# Mutating a nanobody against LolB

The target is the outer-membrane lipoprotein LolB from Betaproteobacteria: MAEVATKCCARARHAASALALLIAACASLPPVTGTRSYEGRFSLFVSAVDRHETATGRFELTVDGPKMTLDLSTPLGTTVARVQSGPAGARLTVPSSAGLRTEEGSDPETLSLRVLGWTLPASGLADWIEGRPSPGRPYRLDSDENGASGLEQDGWTIRFERRSADGSIGRIDMTRAQQGGAPAVSLRVVLDSQAGS

The starting binder is a nanobody: EVQLVESGGGVVQPGGSLRLSCAASGSVSDIIVTAWYRQAPGKQRELVALISGNGPTKSADSVKGRFTISRVNAKDTVYLQMNSLRPEDTALYYCYMYDDDDEGTYSYWGQGTLVTVSS

Predicted complex (target, then binder):
């Protein structure tokens, strides 16, 4: 059907394979429970030397102690990618012709680059979404009278946009420059007003 | 109805400089990325430089050190300063914006401005 043509039209070797989601339209993963959860929409821009790819959809981030699960899905709820990370390493679940397949690795960034063709900012996200750096790694934090406004960590440049109503973080823009063979990535997440206070 | 309008193209000798500008002719809300692309005759369109909405920039290796992308703060205008121009920089230069607002995400392309570098 037309979804196969969509896969063929995406020439970039990276984002297209991750976004061949419509093939697995009935395949979705059960929700993961955790201590904290965040959800909303995402907008992705991935830039290689001569072209770019874009994608939009929904995200859900679930945090349970040192473990985190990041779900990216189409607007209709079909799984794009699930990244799970913890002390034992990382797992990435993506669509395949047989439904879903899971890949394993030491960390979510290396794994996402290998499997998706672009680096997903998963290791720091559980802290960044709260407006703070991840502990134990170098960072540079910019703050104003309302809290964190910018952060650089792990090769990402991060900006926080706060809601005028209560000062809570409503949007996070994460940008990574092209490095070596890894494409440049801009990922925006817009949080639903479910979290916060 | 957002339209991107490029300007500043022209004919210049090798080693010369040009400054391209790109302006949006409408309301854009939350630019994720603005970029300059170029397409030389018989070649595929390629990225020249980009600037993300939160500030970071990237330039293609072929133009690093010679081309600088910049943005006027709070405006929808982006510039490409091109120095030390070479004949291989001859191309049609396009502006691109990737925008995201409460209504959705949008990609906008300009019509292009021609840069010719010849002696």
């Amino acid at each position: 059907m037309a979804e196969v043509a969509t896969k063929c039209c995406a020439r970039a070797r990276h984002a297209a394979s991750a976004l061949a989601l419509l093939i697995a339209a009935c395949a979705s993963l059960p929700p993961v429970t955790g201590t904290r959860s965040y959800e909303g929409r995402f907008s992705l821009f991935v830039s290689a030397v001569d072209r770019h790819e874009t994608a939009t959809g929904r995200f859900e981030l679930t945090v349970d102690g040192p473990k985190m699960t990041l779900d990216l899905s189409t607007p209709l709820g079909t799984t794009v990618a699930r990244v799970q990370s913890g002390p034992a390493g990382a797992r990435l679940t993506v669509p395949s012709s047989a439904g879903l397949r899971t890949e394993e690795g030491s960390d979510p960034e290396t794994l996402s680059l290998r499997v998706l063709g672009w680096t997903l900012p998963a290791s720091g996200l559980a802290d960044w979404i709260e407006g703070r750096p991840s502990p134990g790694r170098p960072y540079r934090l910019d703050s104003d009278e309302n809290g964190a406004s910018g952060l650089e960590q792990d090769g990402w440049t991060i900006r926080f946009e706060r809601r005028s109503a209560d000062g809570s973080i409503g949007r996070i823009d994460m940008t990574r420059a092209q490095q070596g063979g890894a494409p440049a990535v801009s990922l925006r997440v817009v949080l639903d007003s479910q979290a916060g206070s | 109805e957002v339209q991107l309008v490029e300007s500043g193209g022209g004919v210049v000798q090798p080693g010369g400089s040009l400054r391209l500008s790109c302006a949006a002719s409408g309301s854009v809300s939350d630019i994720i990325v603005t970029a300059w692309y170029r397409q030389a005759p018989g070649k595929q369109r390629e990225l020249v430089a980009l600037i993300s909405g939160n500030g970071p920039t990237k330039s293609a290796d072929s133009v690093k050190g010679r081309f600088t992308i910049s943005r006027v703060n709070a405006k929808d205008t982006v510039y490409l300063q091109m120095n030390s121009l070479r004949p291989e920089d001859t191309a049609l230069y396009y502006c691109y914006m990737y925008d995201d607002d409460d209504e959705g995400t949008y990609s906008y392309w300009g019509q292009g401005t021609l840069v010719t570098v010849s002696s």

The site lies mainly on target strands, with F45 and H52 in one area, T157 and T175 in another, and several arginines, including R41 and R188. The binder meets it with all three CDR loops and framework residues Y37 and W109.

All structures and binding outcomes here are predictions, untested by experiment. Numbering is sequential along each chain, not an antibody scheme. Every mutation is in the binder and is made on the current lead, the best design so far.

## Trial 1: G53S/P56T/D101L

Does G53S/P56T/D101L enhance binding to the target?

Result: No, it reduces predicted binding, and the starting design remains the current lead.

In CDR2, G53 has no steady contact, while P56 rests on target T157 and T175. In CDR3, the backbone of D101 hydrogen-bonds to target R41. The variant cannot be placed reliably, so no new contacts explain the loss.

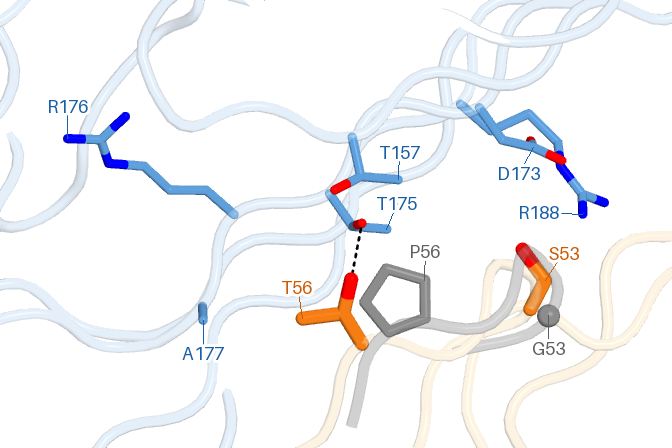
P56T and G53S near target T157 and T175, with old side chains gray, new ones orange and target residues blue. The close-ups each come from a single predicted structure, whose polar contacts are dashed; the text goes by what most predictions agree on, which may be fewer bonds.

## Trial 2: T57I

Is T57I worth making?

Result: Probably, yes. A large gain in binding is predicted, and this becomes the current lead.

T57 in CDR2 has no lasting contact. Isoleucine packs against target A177 and A184, and its backbone hydrogen-bonds to that of target Q178. A larger nonpolar side chain plausibly suits these small alanines, outweighing the packing lost at binder I32, S52 and P56.

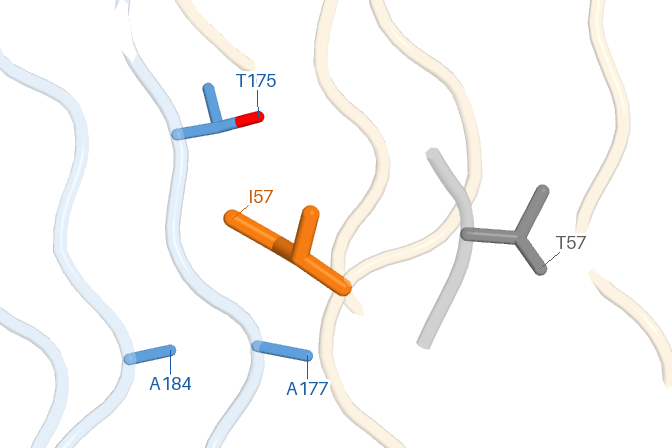
T57I with target T175, A177 and A184.

## Trial 3: N54Q/Y106D

Does N54Q/Y106D leave affinity intact?

Result: No, predicted affinity drops, so neither mutation is kept.

N54 in CDR2 hydrogen-bonds to target T175 and the backbone of target T157 and D173. Glutamine lies against T157 and R159 without those bonds, perhaps because its amide reaches too far. Position 106 in CDR3 has no steady contact either way, but could still contribute.

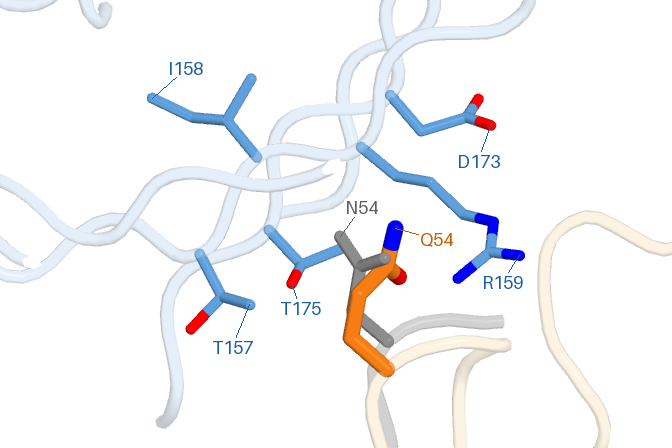
N54Q with target T157, R159, D173 and T175.

## Trial 4: S52T/D101E

Is there any binding penalty from S52T/D101E?

Result: None; a gain is predicted, and both mutations join the current lead.

S52 in CDR2 only grazes target T175, whereas threonine, with its extra methyl, packs against it. Neither D101 nor E101 holds a steady contact here. The closer fit is the likelier explanation, though the pair is not separated.

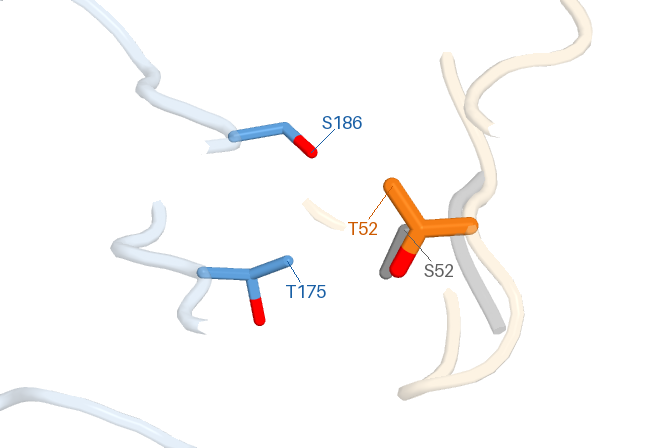
S52T with target T175 and S186.

## Trial 5: I31V/G53A/K58A

Does I31V/G53A/K58A enhance binding?

Result: Yes, it enhances predicted binding, and all three mutations carry forward.

Position 31 in CDR1 brushes target R188 before and after. A53 gains a backbone hydrogen bond to target R159. In CDR2, K58A gives up hydrogen bonds to target S47 and A48 and packing on A184, but still touches Q178. Binder I32, Y37 and T105 gain packing, so the benefit may be spread across the interface.

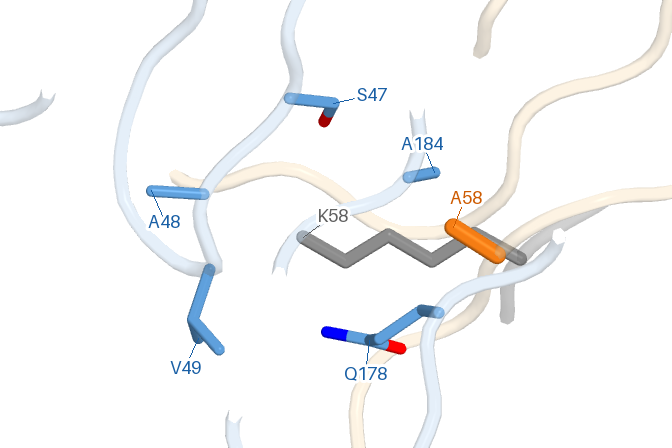
K58A with target S47, A48, Q178 and A184.

## Trial 6: I32L/L50F/Y96S

Is I32L/L50F/Y96S worth making?

Result: Probably not; binding is predicted to fall sharply, and the current lead stands.

Position 32 in CDR1 stays against target R188. In CDR2, F50 keeps leucine's contact with target F45 and also reaches S47 and A184. In CDR3, S96 loses tyrosine's packing on target F45 and H52 and its hydrogen bond to H52. Removing that ring is a plausible cause, although binder I57 also loses its backbone bond.

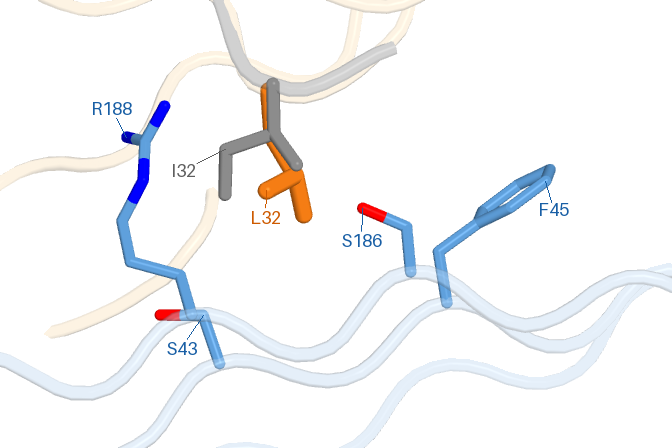
I32L with target F45 and R188.

## Trial 7: Y98F

Does Y98F leave affinity intact?

Result: Yes, predicted affinity is essentially intact. The current lead keeps Y98.

Both rings pack against target F45 and T54 from CDR3, suggesting that the hydroxyl adds little.

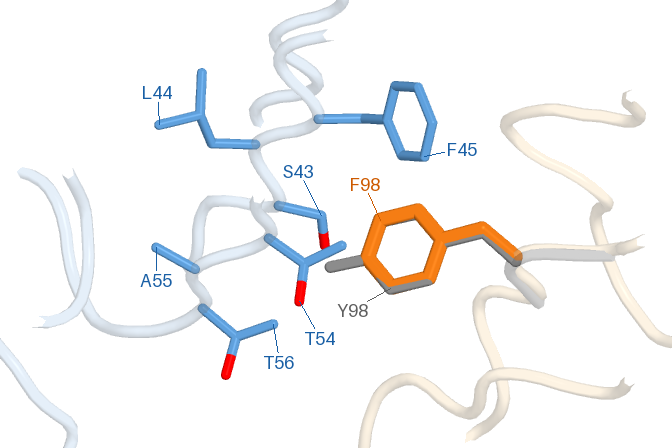
Y98F with target F45 and T54.

## Trial 8: L50I/Y96G/D100R

Is there any binding penalty from L50I/Y96G/D100R?

Result: Yes, a large predicted penalty, so the mutations are dropped.

In the current lead, L50 and Y96 cover target F45, and D100 in CDR3 forms salt bridges with target R41 and R188. The variant yields no reliable complex. Glycine removes a ring and arginine brings positive charge toward positive partners; either could hurt, as could the reshaped side chain at 50.

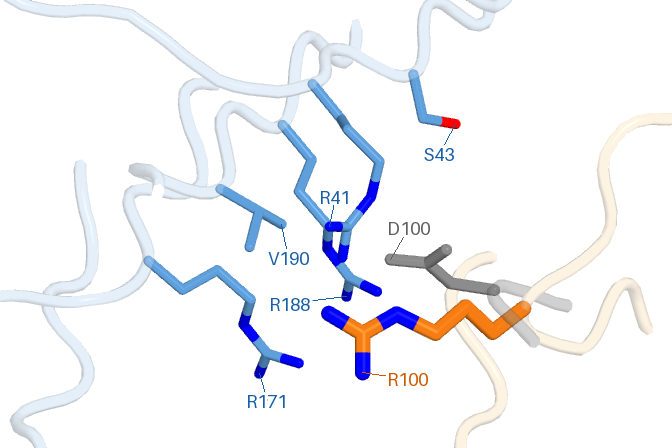
D100R with target R41, R171 and R188.

## Trial 9: T52L/A58N/D100E

Does T52L/A58N/D100E enhance binding?

Result: No, it reduces predicted binding, and the current lead is unchanged.

L52 still packs on target T175, and E100 preserves the salt bridges. N58 adds hydrogen bonds to target Q178 and packing on A177. However, binder I57 loses its hold on target A177, Q178 and A184, suggesting that the larger neighbors displace it.

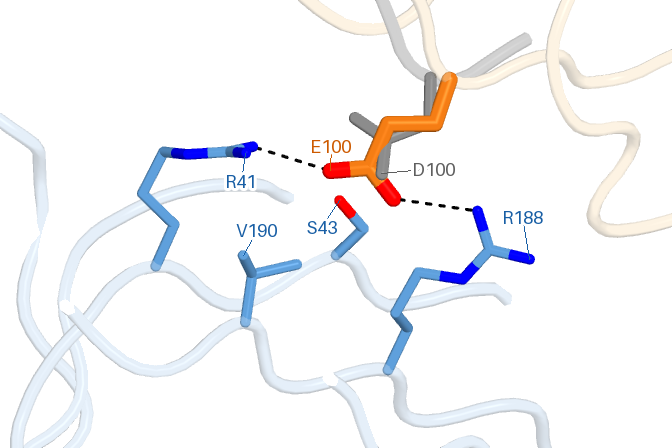
D100E with target R41 and R188.

## Trial 10: S59G

Is S59G worth making?

Result: Not for binding; no real change is expected, and S59 stays.

Serine and glycine both merely skim target Q178 from CDR2, so this side chain seems to contribute little.

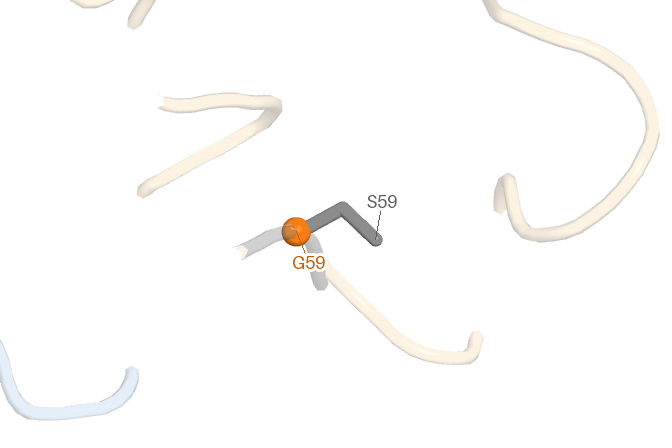
S59G, with no target residue close enough to be drawn.

## Trial 11: T52V/N54Y

Does T52V/N54Y leave affinity intact?

Result: Yes, predicted affinity is about the same, and the current lead is retained.

Valine, shaped like threonine, keeps the packing on target T175. Y54 rests on target T157 but loses asparagine's hydrogen bonds to T157, R159 and T175. Binder Y98 gains contact with target L44. Those bonds therefore seem replaceable, at least in this combination.

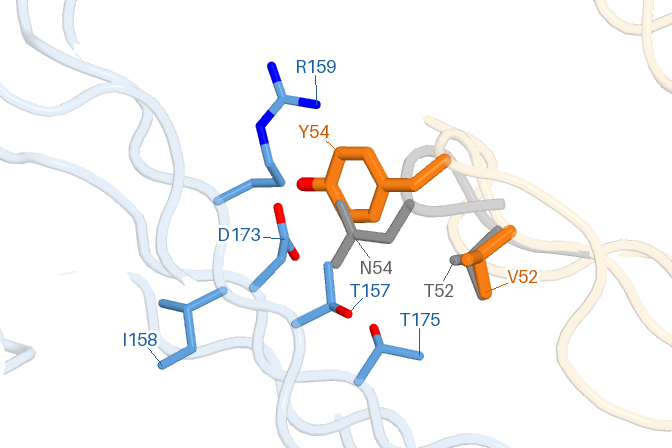
N54Y and T52V with target T157, R159 and T175.

## Trial 12: N54E/Y98H

Is there any binding penalty from N54E/Y98H?

Result: Yes, a heavy penalty is predicted, and neither mutation is kept.

E54 trades asparagine's hydrogen bonds for a salt bridge with target R159. H98 still touches target F45 and T54, but with a smaller, more polar ring. Poorer packing or the cost of burying a charge may be responsible; the contacts do not settle which.

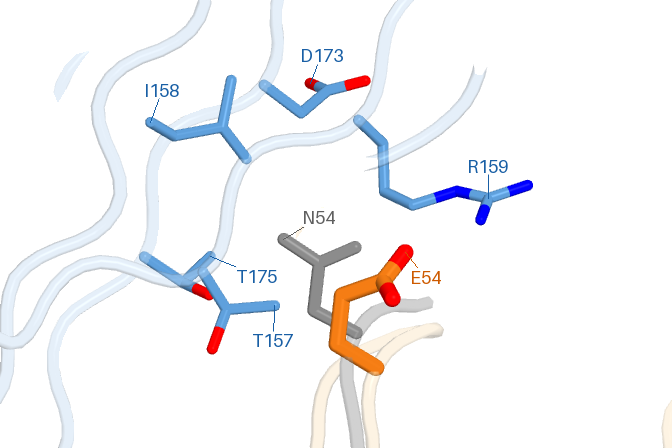
N54E with target T157, R159 and T175.

## Trial 13: V33M/L50V

Does V33M/L50V enhance binding?

Result: No, it greatly reduces predicted binding, so V33 and L50 remain.

Both original residues pack on target F45. M33 in CDR1 keeps that contact, while the shorter V50 hardly reaches the ring. Thinner coverage of F45 may explain the loss, though methionine could also fit poorly.

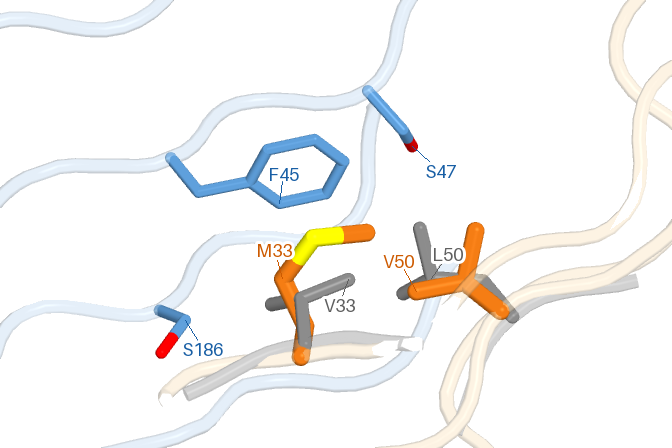
L50V and V33M with target F45, S47 and S186.

## Trial 14: I57Q/S59D

Is I57Q/S59D worth making?

Result: Probably not; binding is predicted to fall, and the current lead holds.

Q57 only brushes target A177 and Q178, losing isoleucine's packing and backbone bond. D59 remains marginal to Q178. The loss fits a preference for nonpolar bulk at 57, although the added charge at 59 is not tested alone.

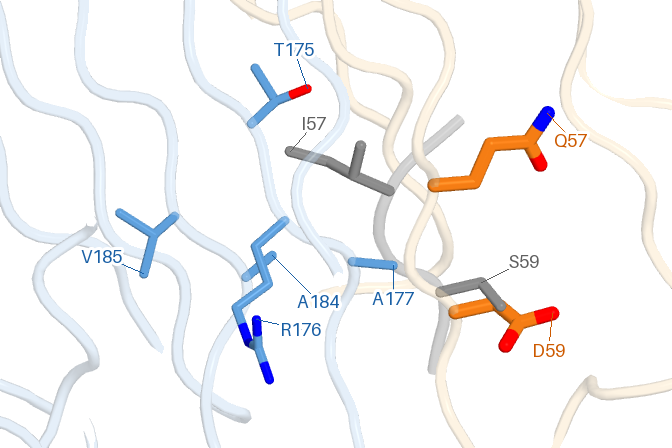
I57Q and S59D with target A177 and A184.

## Trial 15: T52Q/S59N

Does T52Q/S59N leave affinity intact?

Result: No, predicted affinity drops steeply, and both mutations are set aside.

Q52 stays on target T175 and adds hydrogen bonds to target S186 and the backbone of R176 and V185. N59, like serine, scarcely meets target Q178. Meanwhile, binder Y37, L50 and I57 lose packing on target H52, F45 and A177, respectively. The longer glutamine may gain its bonds at its neighbors' expense.

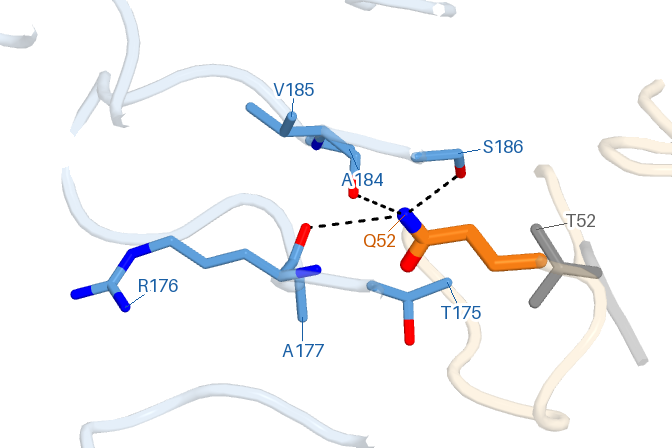
T52Q with target T175, R176, V185 and S186.

## The final design

The best design comes from trial 5 and carries I31V/S52T/G53A/T57I/K58A/D101E. Its interface is modelled with confidence, and it is predicted to bind far better than the start.

Its sequence is: EVQLVESGGGVVQPGGSLRLSCAASGSVSDVIVTAWYRQAPGKQRELVALITANGPIASADSVKGRFTISRVNAKDTVYLQMNSLRPEDTALYYCYMYDDEDEGTYSYWGQGTLVTVSS

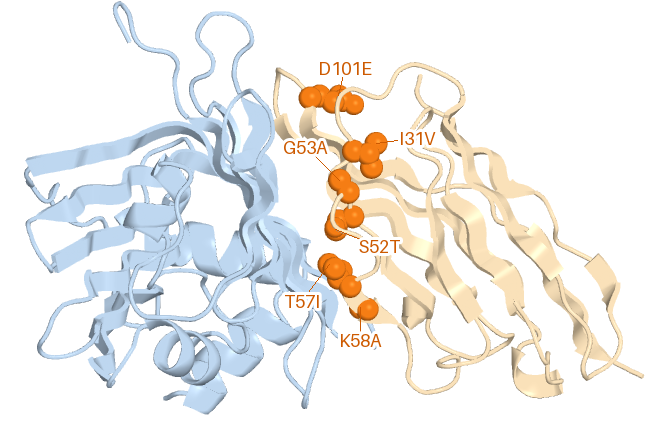
The final complex, with the target pale blue, the binder pale orange and side chains that differ from the start as orange spheres.

## What this target wants from a binder

The predictions most clearly favor a nonpolar side chain at binder position 57, where isoleucine meets target A177 and A184. Nearby, they favor compact residues: threonine or perhaps valine at 52 against target T175, and alanines at 53 and 58, which are supported only as part of a group. N54 suits target T157, R159 and T175, though tyrosine is tolerated alongside V52.

Around target F45 and H52, the favored arrangement is binder V33, L50 and Y96, with tyrosine or phenylalanine at 98 and the untested Y37 and W109 alongside. Binder D30 and D100 supply negative charge for target R171, R41 and R188.

Judging from combined mutations, avoid removing the ring at 96, replacing L50, reversing the charge at 100, lengthening 52, or putting glutamine or glutamate at 54. New hydrogen bonds are a poor bargain in these models when established packing is lost.